How does a protein grip a surface where greasy and charged groups sit side by side? On this methylamine utilization protein from a Candidatus Rokubacteria bacterium, prolines and valines offer nonpolar surface, while nearby aspartates and arginines need water or polar partners.

Target sequence: MTERIARLAALVPFGLLGLLQPAAAQDCKTTHEVEITFQGARGFKPRELHVRVGDCVRWVNETHIEHSAVAVDRSFHTGTLMPGSANVIKFDTPGDVPYTCGPHPPMVGKIVVEP

Starting nanobody (VHH): QVQLVESGGGVVQTGDSLMLSCTVSGHTFSNSLYGWFRQTPRKQREFVAAIVVSVDITIYGNSVKGRFTVSRDNAKNMVYLRMNSLKPEDTAVYFCAVIEPDYSGYSYYRGNYYWGQGTQVTVSS

Backbone model:
Amino acid sequence: MTERIARLAALVPFGLLGLLQPAAAQDCKTTHEVEITFQGARGFKPRELHVRVGDCVRWVNETHIEHSAVAVDRSFHTGTLMPGSANVIKFDTPGDVPYTCGPHPPMVGKIVVEP
Amino acid sequence: QVQLVESGGGVVQTGDSLMLSCTVSGHTFSNSLYGWFRQTPRKQREFVAAIVVSVDITIYGNSVKGRFTVSRDNAKNMVYLRMNSLKPEDTAVYFCAVIEPDYSGYSYYRGNYYWGQGTQVTVSS
Repeated sequence: MTERIARLAALVPFGLLGLLQPAAAQDCKTTHEVEITFQGARGFKPRELHVRVGDCVRWVNETHIEHSAVAVDRSFHTGTLMPGSANVIKFDTPGDVPYTCGPHPPMVGKIVVEP
Repeated sequence: QVQLVESGGGVVQTGDSLMLSCTVSGHTFSNSLYGWFRQTPRKQREFVAAIVVSVDITIYGNSVKGRFTVSRDNAKNMVYLRMNSLKPEDTAVYFCAVIEPDYSGYSYYRGNYYWGQGTQVTVSS
């Protein structure tokens, strides 16, 4: 019984571990991009982005200050985006996902997730 | 210092319309994000709608999109929620809130909101 478990563990090569980690965390069909361009109500570009179920969105902070994208329904949070950094969120549920910038609540956007 | 007072709640029938008002005082209205939230017993507070009052940009929750409209009157320091096509599931206490900066990025409830006392809306079937 225990010998079969040990044989399965020995079949995982080191090269596949690198693939499994990135692929498991980031299995996007398509990755779209939102640029954060300035601190203001229209600082997310585009402010409304249409994606399909299984797509990802990458927020890129192109400013000199901290930003984030935080869903108002709490379904996602990019975490803090330092100047020049980015993060990726996968969208698996159809519907509108309005969001704000945590440090700057008047910065608002929306992801529209189509079936 | 920020005070938010909701009004306009009441008992209505399915299909009716109702308008809620929120009077804001305490020295800061401009360049803010104000929101409407609602709560029923035994459930967490649900986002309804919000407005960036300086530029009239609005966002809506999925359950109210196309039925509710948030608006403002900057001269009167007021935010409104127009609720059309009301359903029994819209029955809740409705809260006005100002949404303050949150540098942690993970908490909407850790003192980053100032809340009104709420106004009851009851929709009979």

Residues are numbered sequentially along each chain, without an antibody numbering scheme. All structures and binding effects here are computed, judgments from a model's assessment of the interface rather than measurements. Each design is compared with the current lead, initially the starting nanobody.

## Methionine at 52

What does V52M do in CDR2? The predicted effect is strongly negative. The binder's Val52 rests against target Pro106 and Val108, and with methionine the model cannot place the nanobody reliably. The longer chain may not fit.

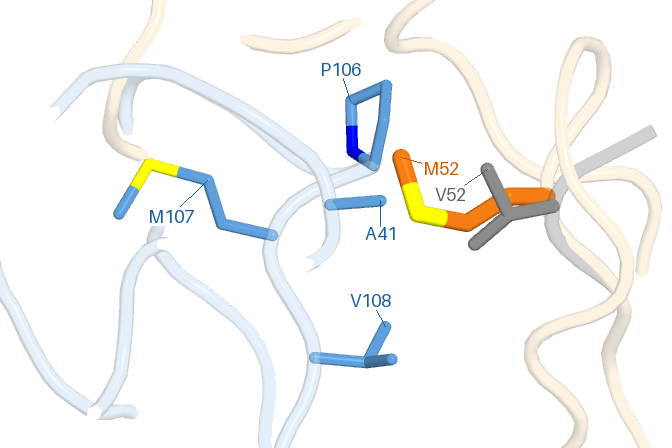
V52M overlaid on the earlier pose near Pro106 and Val108, with the old side chain gray, the new one orange and target residues blue. Throughout, dashed lines are the polar contacts of just the one model drawn; the text goes by what most predictions agree on, which may be fewer bonds.

## Phenylalanine at 102

How does D102F fare in CDR3? The predicted effect is neutral, so it is not kept. Either residue hydrogen-bonds to target Gly102 backbone to backbone, which needs no particular side chain.

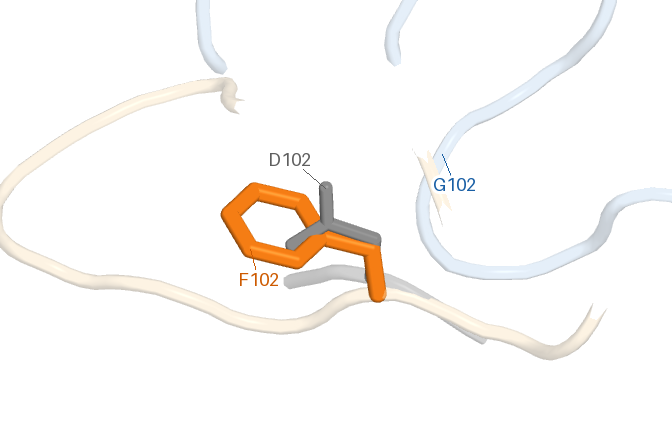
D102F beside target Gly102.

## Isoleucine at 33

Does L33I matter in CDR1? Its predicted effect is sharply negative. The binder's Leu33 lies against target Thr100, Pro105 and Val108, but its isomer yields no dependable pose. Branching closer to the backbone may spoil the fit.

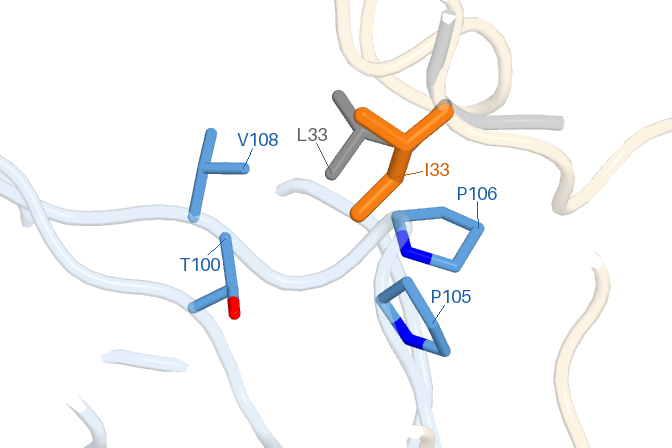
L33I overlaid on the earlier pose near target Thr100, Pro105 and Val108.

## Phenylalanine at 108

What about Y108F in CDR3? Predicted binding is essentially unchanged, and the current lead stays. Tyrosine grazes target Arg74, whereas phenylalanine settles against Val70, Val72 and Thr100. These added contacts bring no evident benefit.

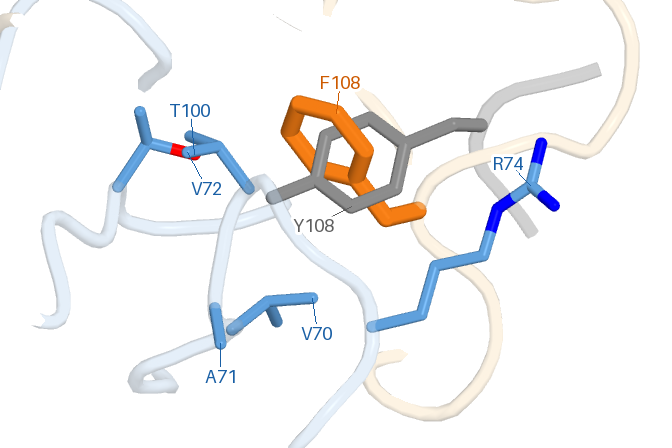
Y108F with target Val70, Val72, Arg74 and Thr100.

## Serine and alanine

What follows from I59S + P101A? The predicted effect is heavily negative, with no reliable pose. In the binder, CDR2's Ile59 covers target Pro98 and Val108, while CDR3's Pro101 meets Pro103 and Pro105. Both substitutions remove nonpolar surface, so either could be responsible.

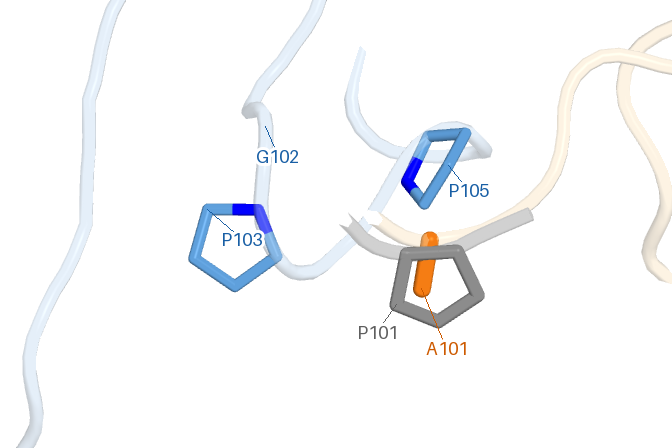
P101A near target Pro103 and Pro105.

## Positions 31 and 99

How does N31I + I99Y compare? The predicted effect is negative, and the placement becomes uncertain. Originally, CDR1's Asn31 skims target Pro106 and CDR3's Ile99 leans on Pro105. Tyrosine might crowd that spot, but the substitutions cannot be separated.

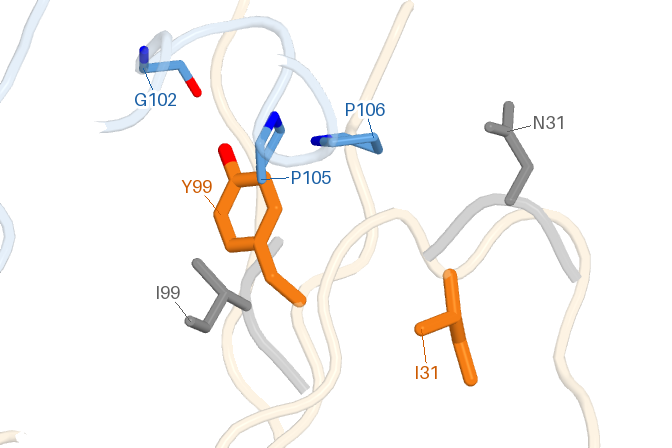
N31I + I99Y overlaid on the earlier pose near target Pro105 and Pro106.

## Aspartate and proline

What happens with V52D + Y109P? The predicted effect is strongly negative, with no settled pose. Aspartate would put charge beside nonpolar target Pro106 and Val108. Proline constrains CDR3 and removes the ring that meets target Arg74.

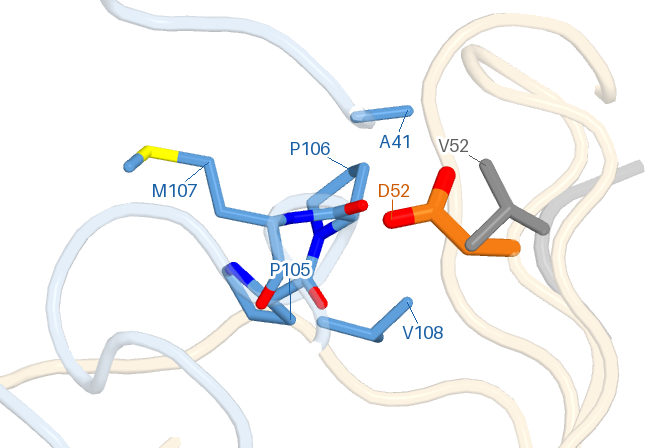
V52D overlaid on the earlier pose near target Pro106 and Val108.

## Positions 52, 99 and 106

Where does V52P + I99T + Y106F land? On the negative side, by prediction. The binder's Pro52 keeps target Pro106 but loses Val108, and Thr99 only grazes Pro105. Its Phe106 gives up tyrosine's contacts with target His77 and Gly79, while its Leu33 leaves Thr100 and Val108. This thinner coverage may explain the decline.

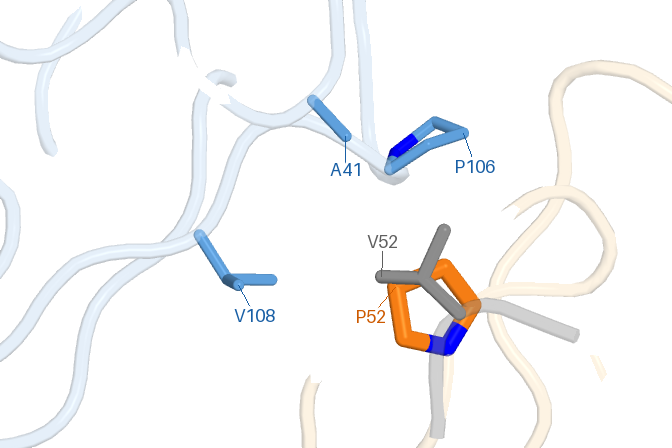
V52P near target Pro106 and Val108.

## A proline and two valines

What does S32P + I59V + I99V bring? A large negative predicted effect, and an unresolved pose. The valines shorten side chains that reach target Pro98, Val108 and Pro105. Proline may also bend CDR1 where serine brushes target Pro106.

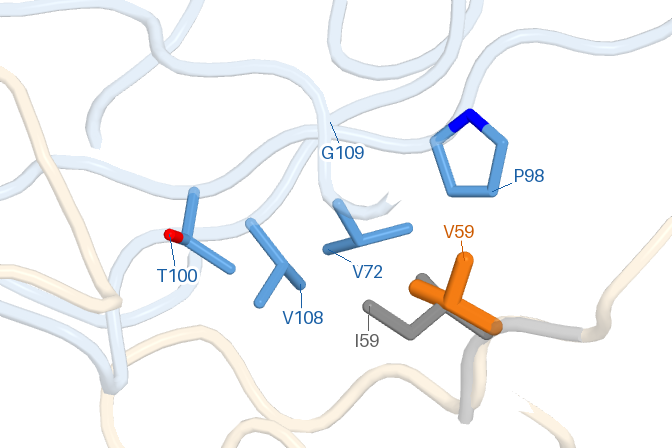
I59V overlaid on the earlier pose near target Pro98 and Val108.

## Two isoleucines

How does L33I + P101I behave? The predicted effect is very negative, without a trustworthy pose. Both original residues touch target Pro105. Since L33I is so damaging alone, this says little about P101I.

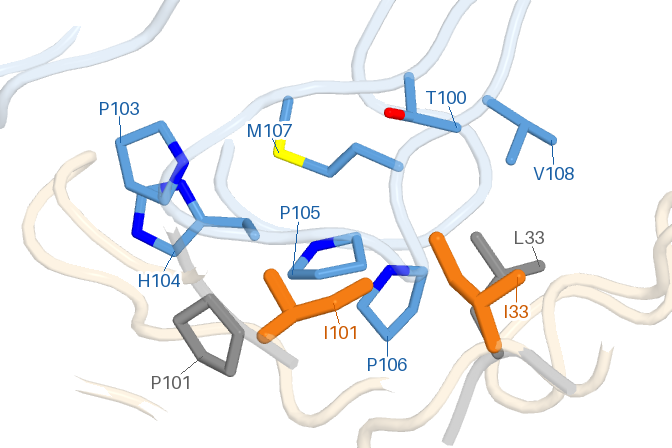
L33I + P101I overlaid on the earlier pose near target Pro103, Pro105 and Val108.

## Positions 52, 100 and 101

What comes of V52P + E100Q + P101F? The predicted effect is steeply negative, and the model finds no firm placement. The binder's Glu100 only skims target Gly102 and Pro105, but its Pro101 nestles against Pro103 and Pro105. Phenylalanine may be too bulky there, though it is not tested alone.

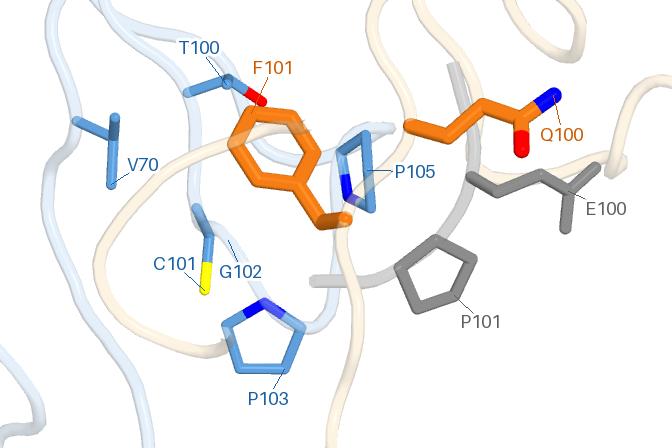
E100Q + P101F near target Gly102, Pro103 and Pro105.

## Methionine at 59

What does I59M do? The predicted effect is positive, and this design becomes the current lead. Methionine retains isoleucine's contacts with target Pro98 and Val108, and the binder's Tyr109 now reaches Val70. A flexible, unbranched chain may fit this nonpolar patch more comfortably.

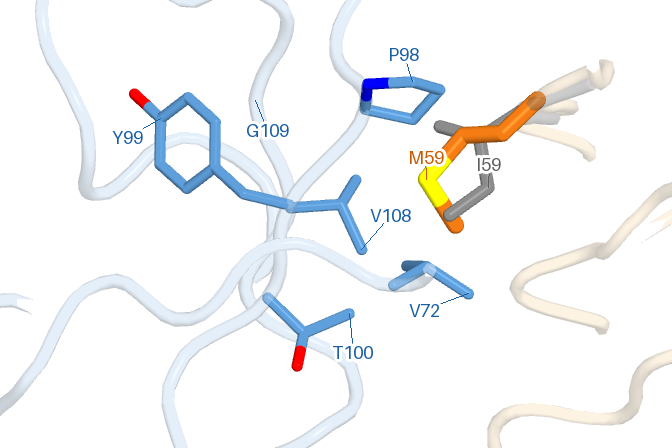
I59M with target Pro98 and Val108.

## Rearranging CDR3 aromatics

How does Y103G + G105Y + Y106F fare? Its predicted effect is negative. The binder's Gly103 loses tyrosine's contact with target Pro103, Tyr105 finds no steady partner, and Phe106 merely brushes Thr80. The backbone hydrogen bond to target Gly102 also disappears, suggesting a disturbed loop.

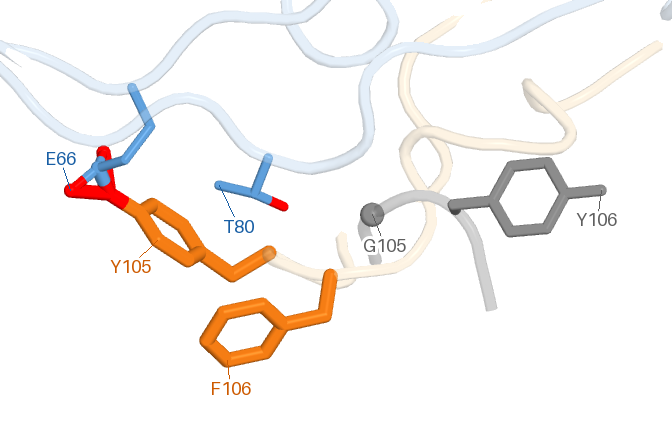
G105Y + Y106F near target Glu66 and Thr80, with the old binder overlaid on the new pose.

## Positions 52 and 102

What happens when V52P + D102F come together? The predicted effect is positive, and both join Met59 in the current lead. The pose shifts: binder Pro52 holds target Pro106 but releases Val108, while Phe102 keeps the Gly102 hydrogen bond and now touches Val70. Binder Met59 gains target Thr100, as Leu33 and Ile99 withdraw from Pro105. D102F was neutral earlier, so its value may depend on this new seating.

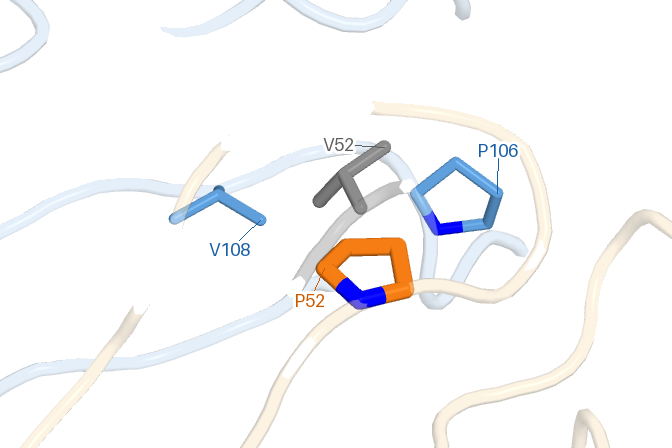
V52P beside target Pro106 and Val108.

## Positions 31, 52 and 109

What about N31F + P52A + Y109L? The predicted effect is strongly negative. Binder Phe31 has only a glancing contact with target Pro106, Ala52 trades Pro106 for Val108, and Leu109 trades Arg74 for His77. Binder Ser104 also loses a hydrogen bond to target Glu66. Loosening around Pro106 is one plausible cause.

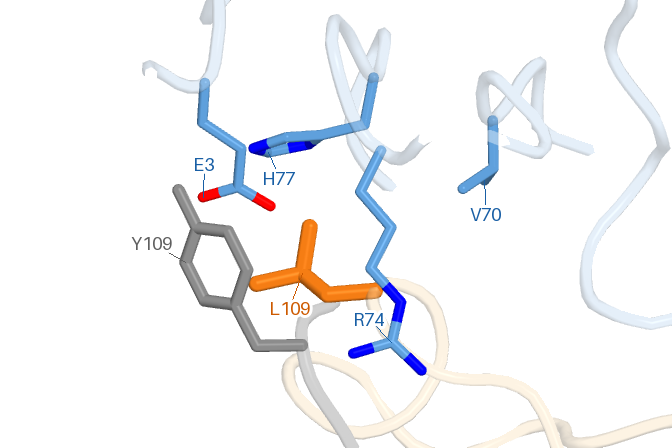
Y109L near target Arg74 and His77.

## Positions 105, 109 and 110

How does G105S + Y109G + R110W compare? The predicted effect is positive, and all three enter the current lead. Binder Arg110 had no steady partner, but tryptophan lies against target Val70, Arg74, Phe76 and His77. Its broad ring suits both nonpolar groups and arginine's flat, charged end. Binder Gly109 gives up Arg74, perhaps making room, and Ser105 grazes target Thr80. Tryptophan is the likeliest contributor, though it is not isolated.

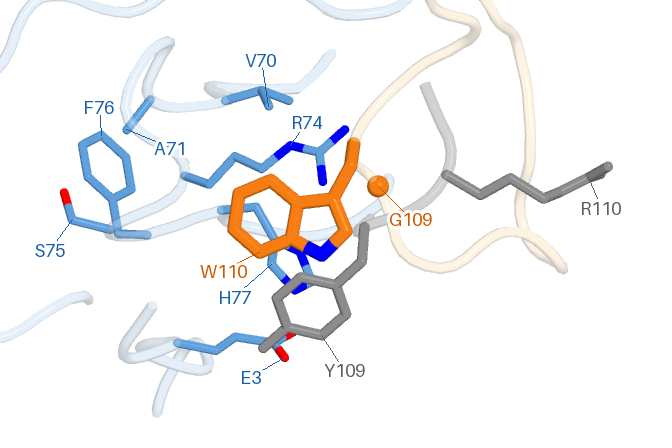
Y109G + R110W near target Val70, Arg74, Phe76 and His77, with the old binder overlaid on the new pose.

## Aspartate at 102

What does the reversion F102D do? The predicted effect is large and negative. Aspartate loses both the contact with target Val70 and the Gly102 hydrogen bond, only skimming Gly102 and Pro103. The phenylalanine therefore matters in this background, perhaps by holding the backbone in place.

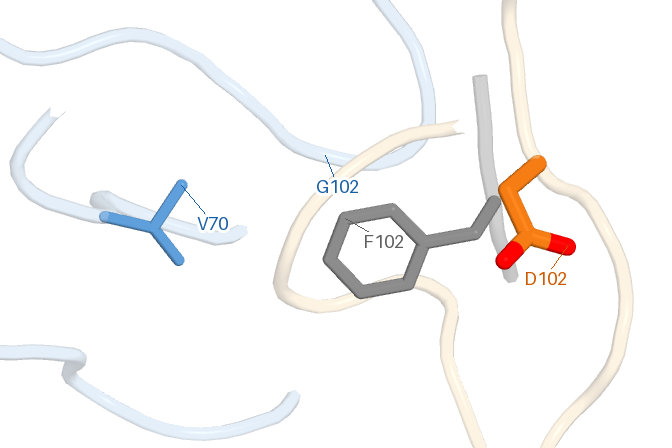
F102D with target Val70 and Gly102.

## Positions 31, 33 and 57

What results from N31R + L33I + I57L? A strongly negative predicted effect, with no credible pose. In the current lead, Asn31 meets target Pro106 and CDR2's Ile57 meets Val108, and both are altered. L33I is again suspect, although Leu33 now touches the target only lightly.

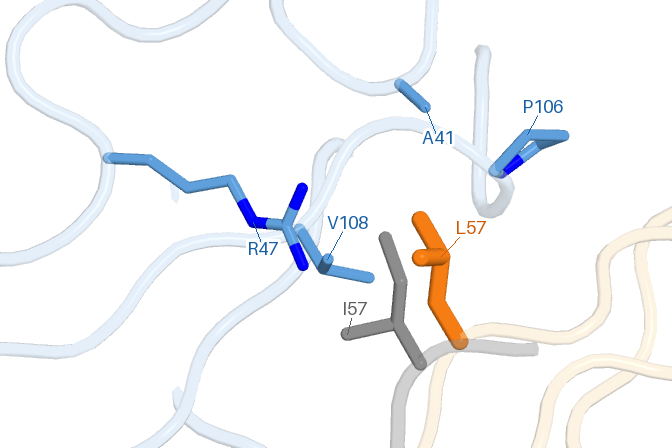
I57L near target Pro106 and Val108.

## What this target wants

The best design carries V52P + I59M + D102F + G105S + Y109G + R110W. Its predicted binding is far better than the start's, with a confidently modelled interface.

Final sequence: QVQLVESGGGVVQTGDSLMLSCTVSGHTFSNSLYGWFRQTPRKQREFVAAIPVSVDITMYGNSVKGRFTVSRDNAKNMVYLRMNSLKPEDTAVYFCAVIEPFYSSYSYGWGNYYWGQGTQVTVSS

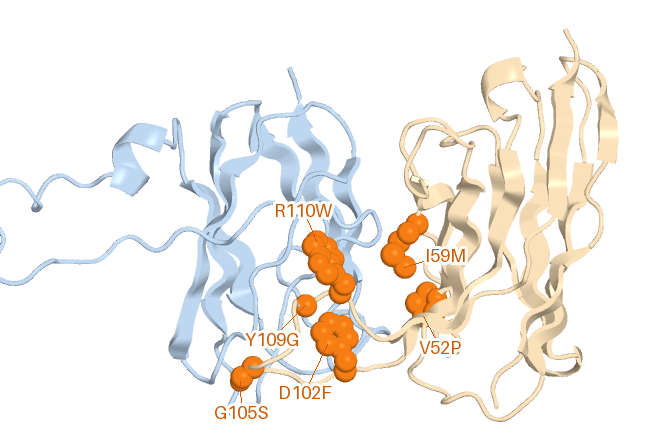
The final complex, with the target pale blue, the binder pale orange and changed side chains as orange spheres.

The predictions favor close nonpolar coverage of the target's prolines and valines. Binder Asn31, Pro52 and Val55 gather around target Pro106, while Ile57 and a flexible Met59 cover Val108, with Met59 extending to Pro98 and Thr100. Binder Pro101 and Tyr103 meet target Pro103.

They also favor aromatics beside target Val70: binder Phe102, which keeps a backbone hydrogen bond to Gly102, and Trp110, which spans Arg74, Phe76 and His77. In the framework, Phe47 rests on target Val72, Asn62 hydrogen-bonds to the backbone of Asp96, and Lys65 forms a salt bridge with it, though none of these is varied.

On the binder, the predictions argue against methionine at 52, isoleucine at 33, and aspartate at 102 in the final background. With less certainty, since these changes come in combinations, they discourage charge at 52, shortening residue 59, and replacing Ile99 or Pro101.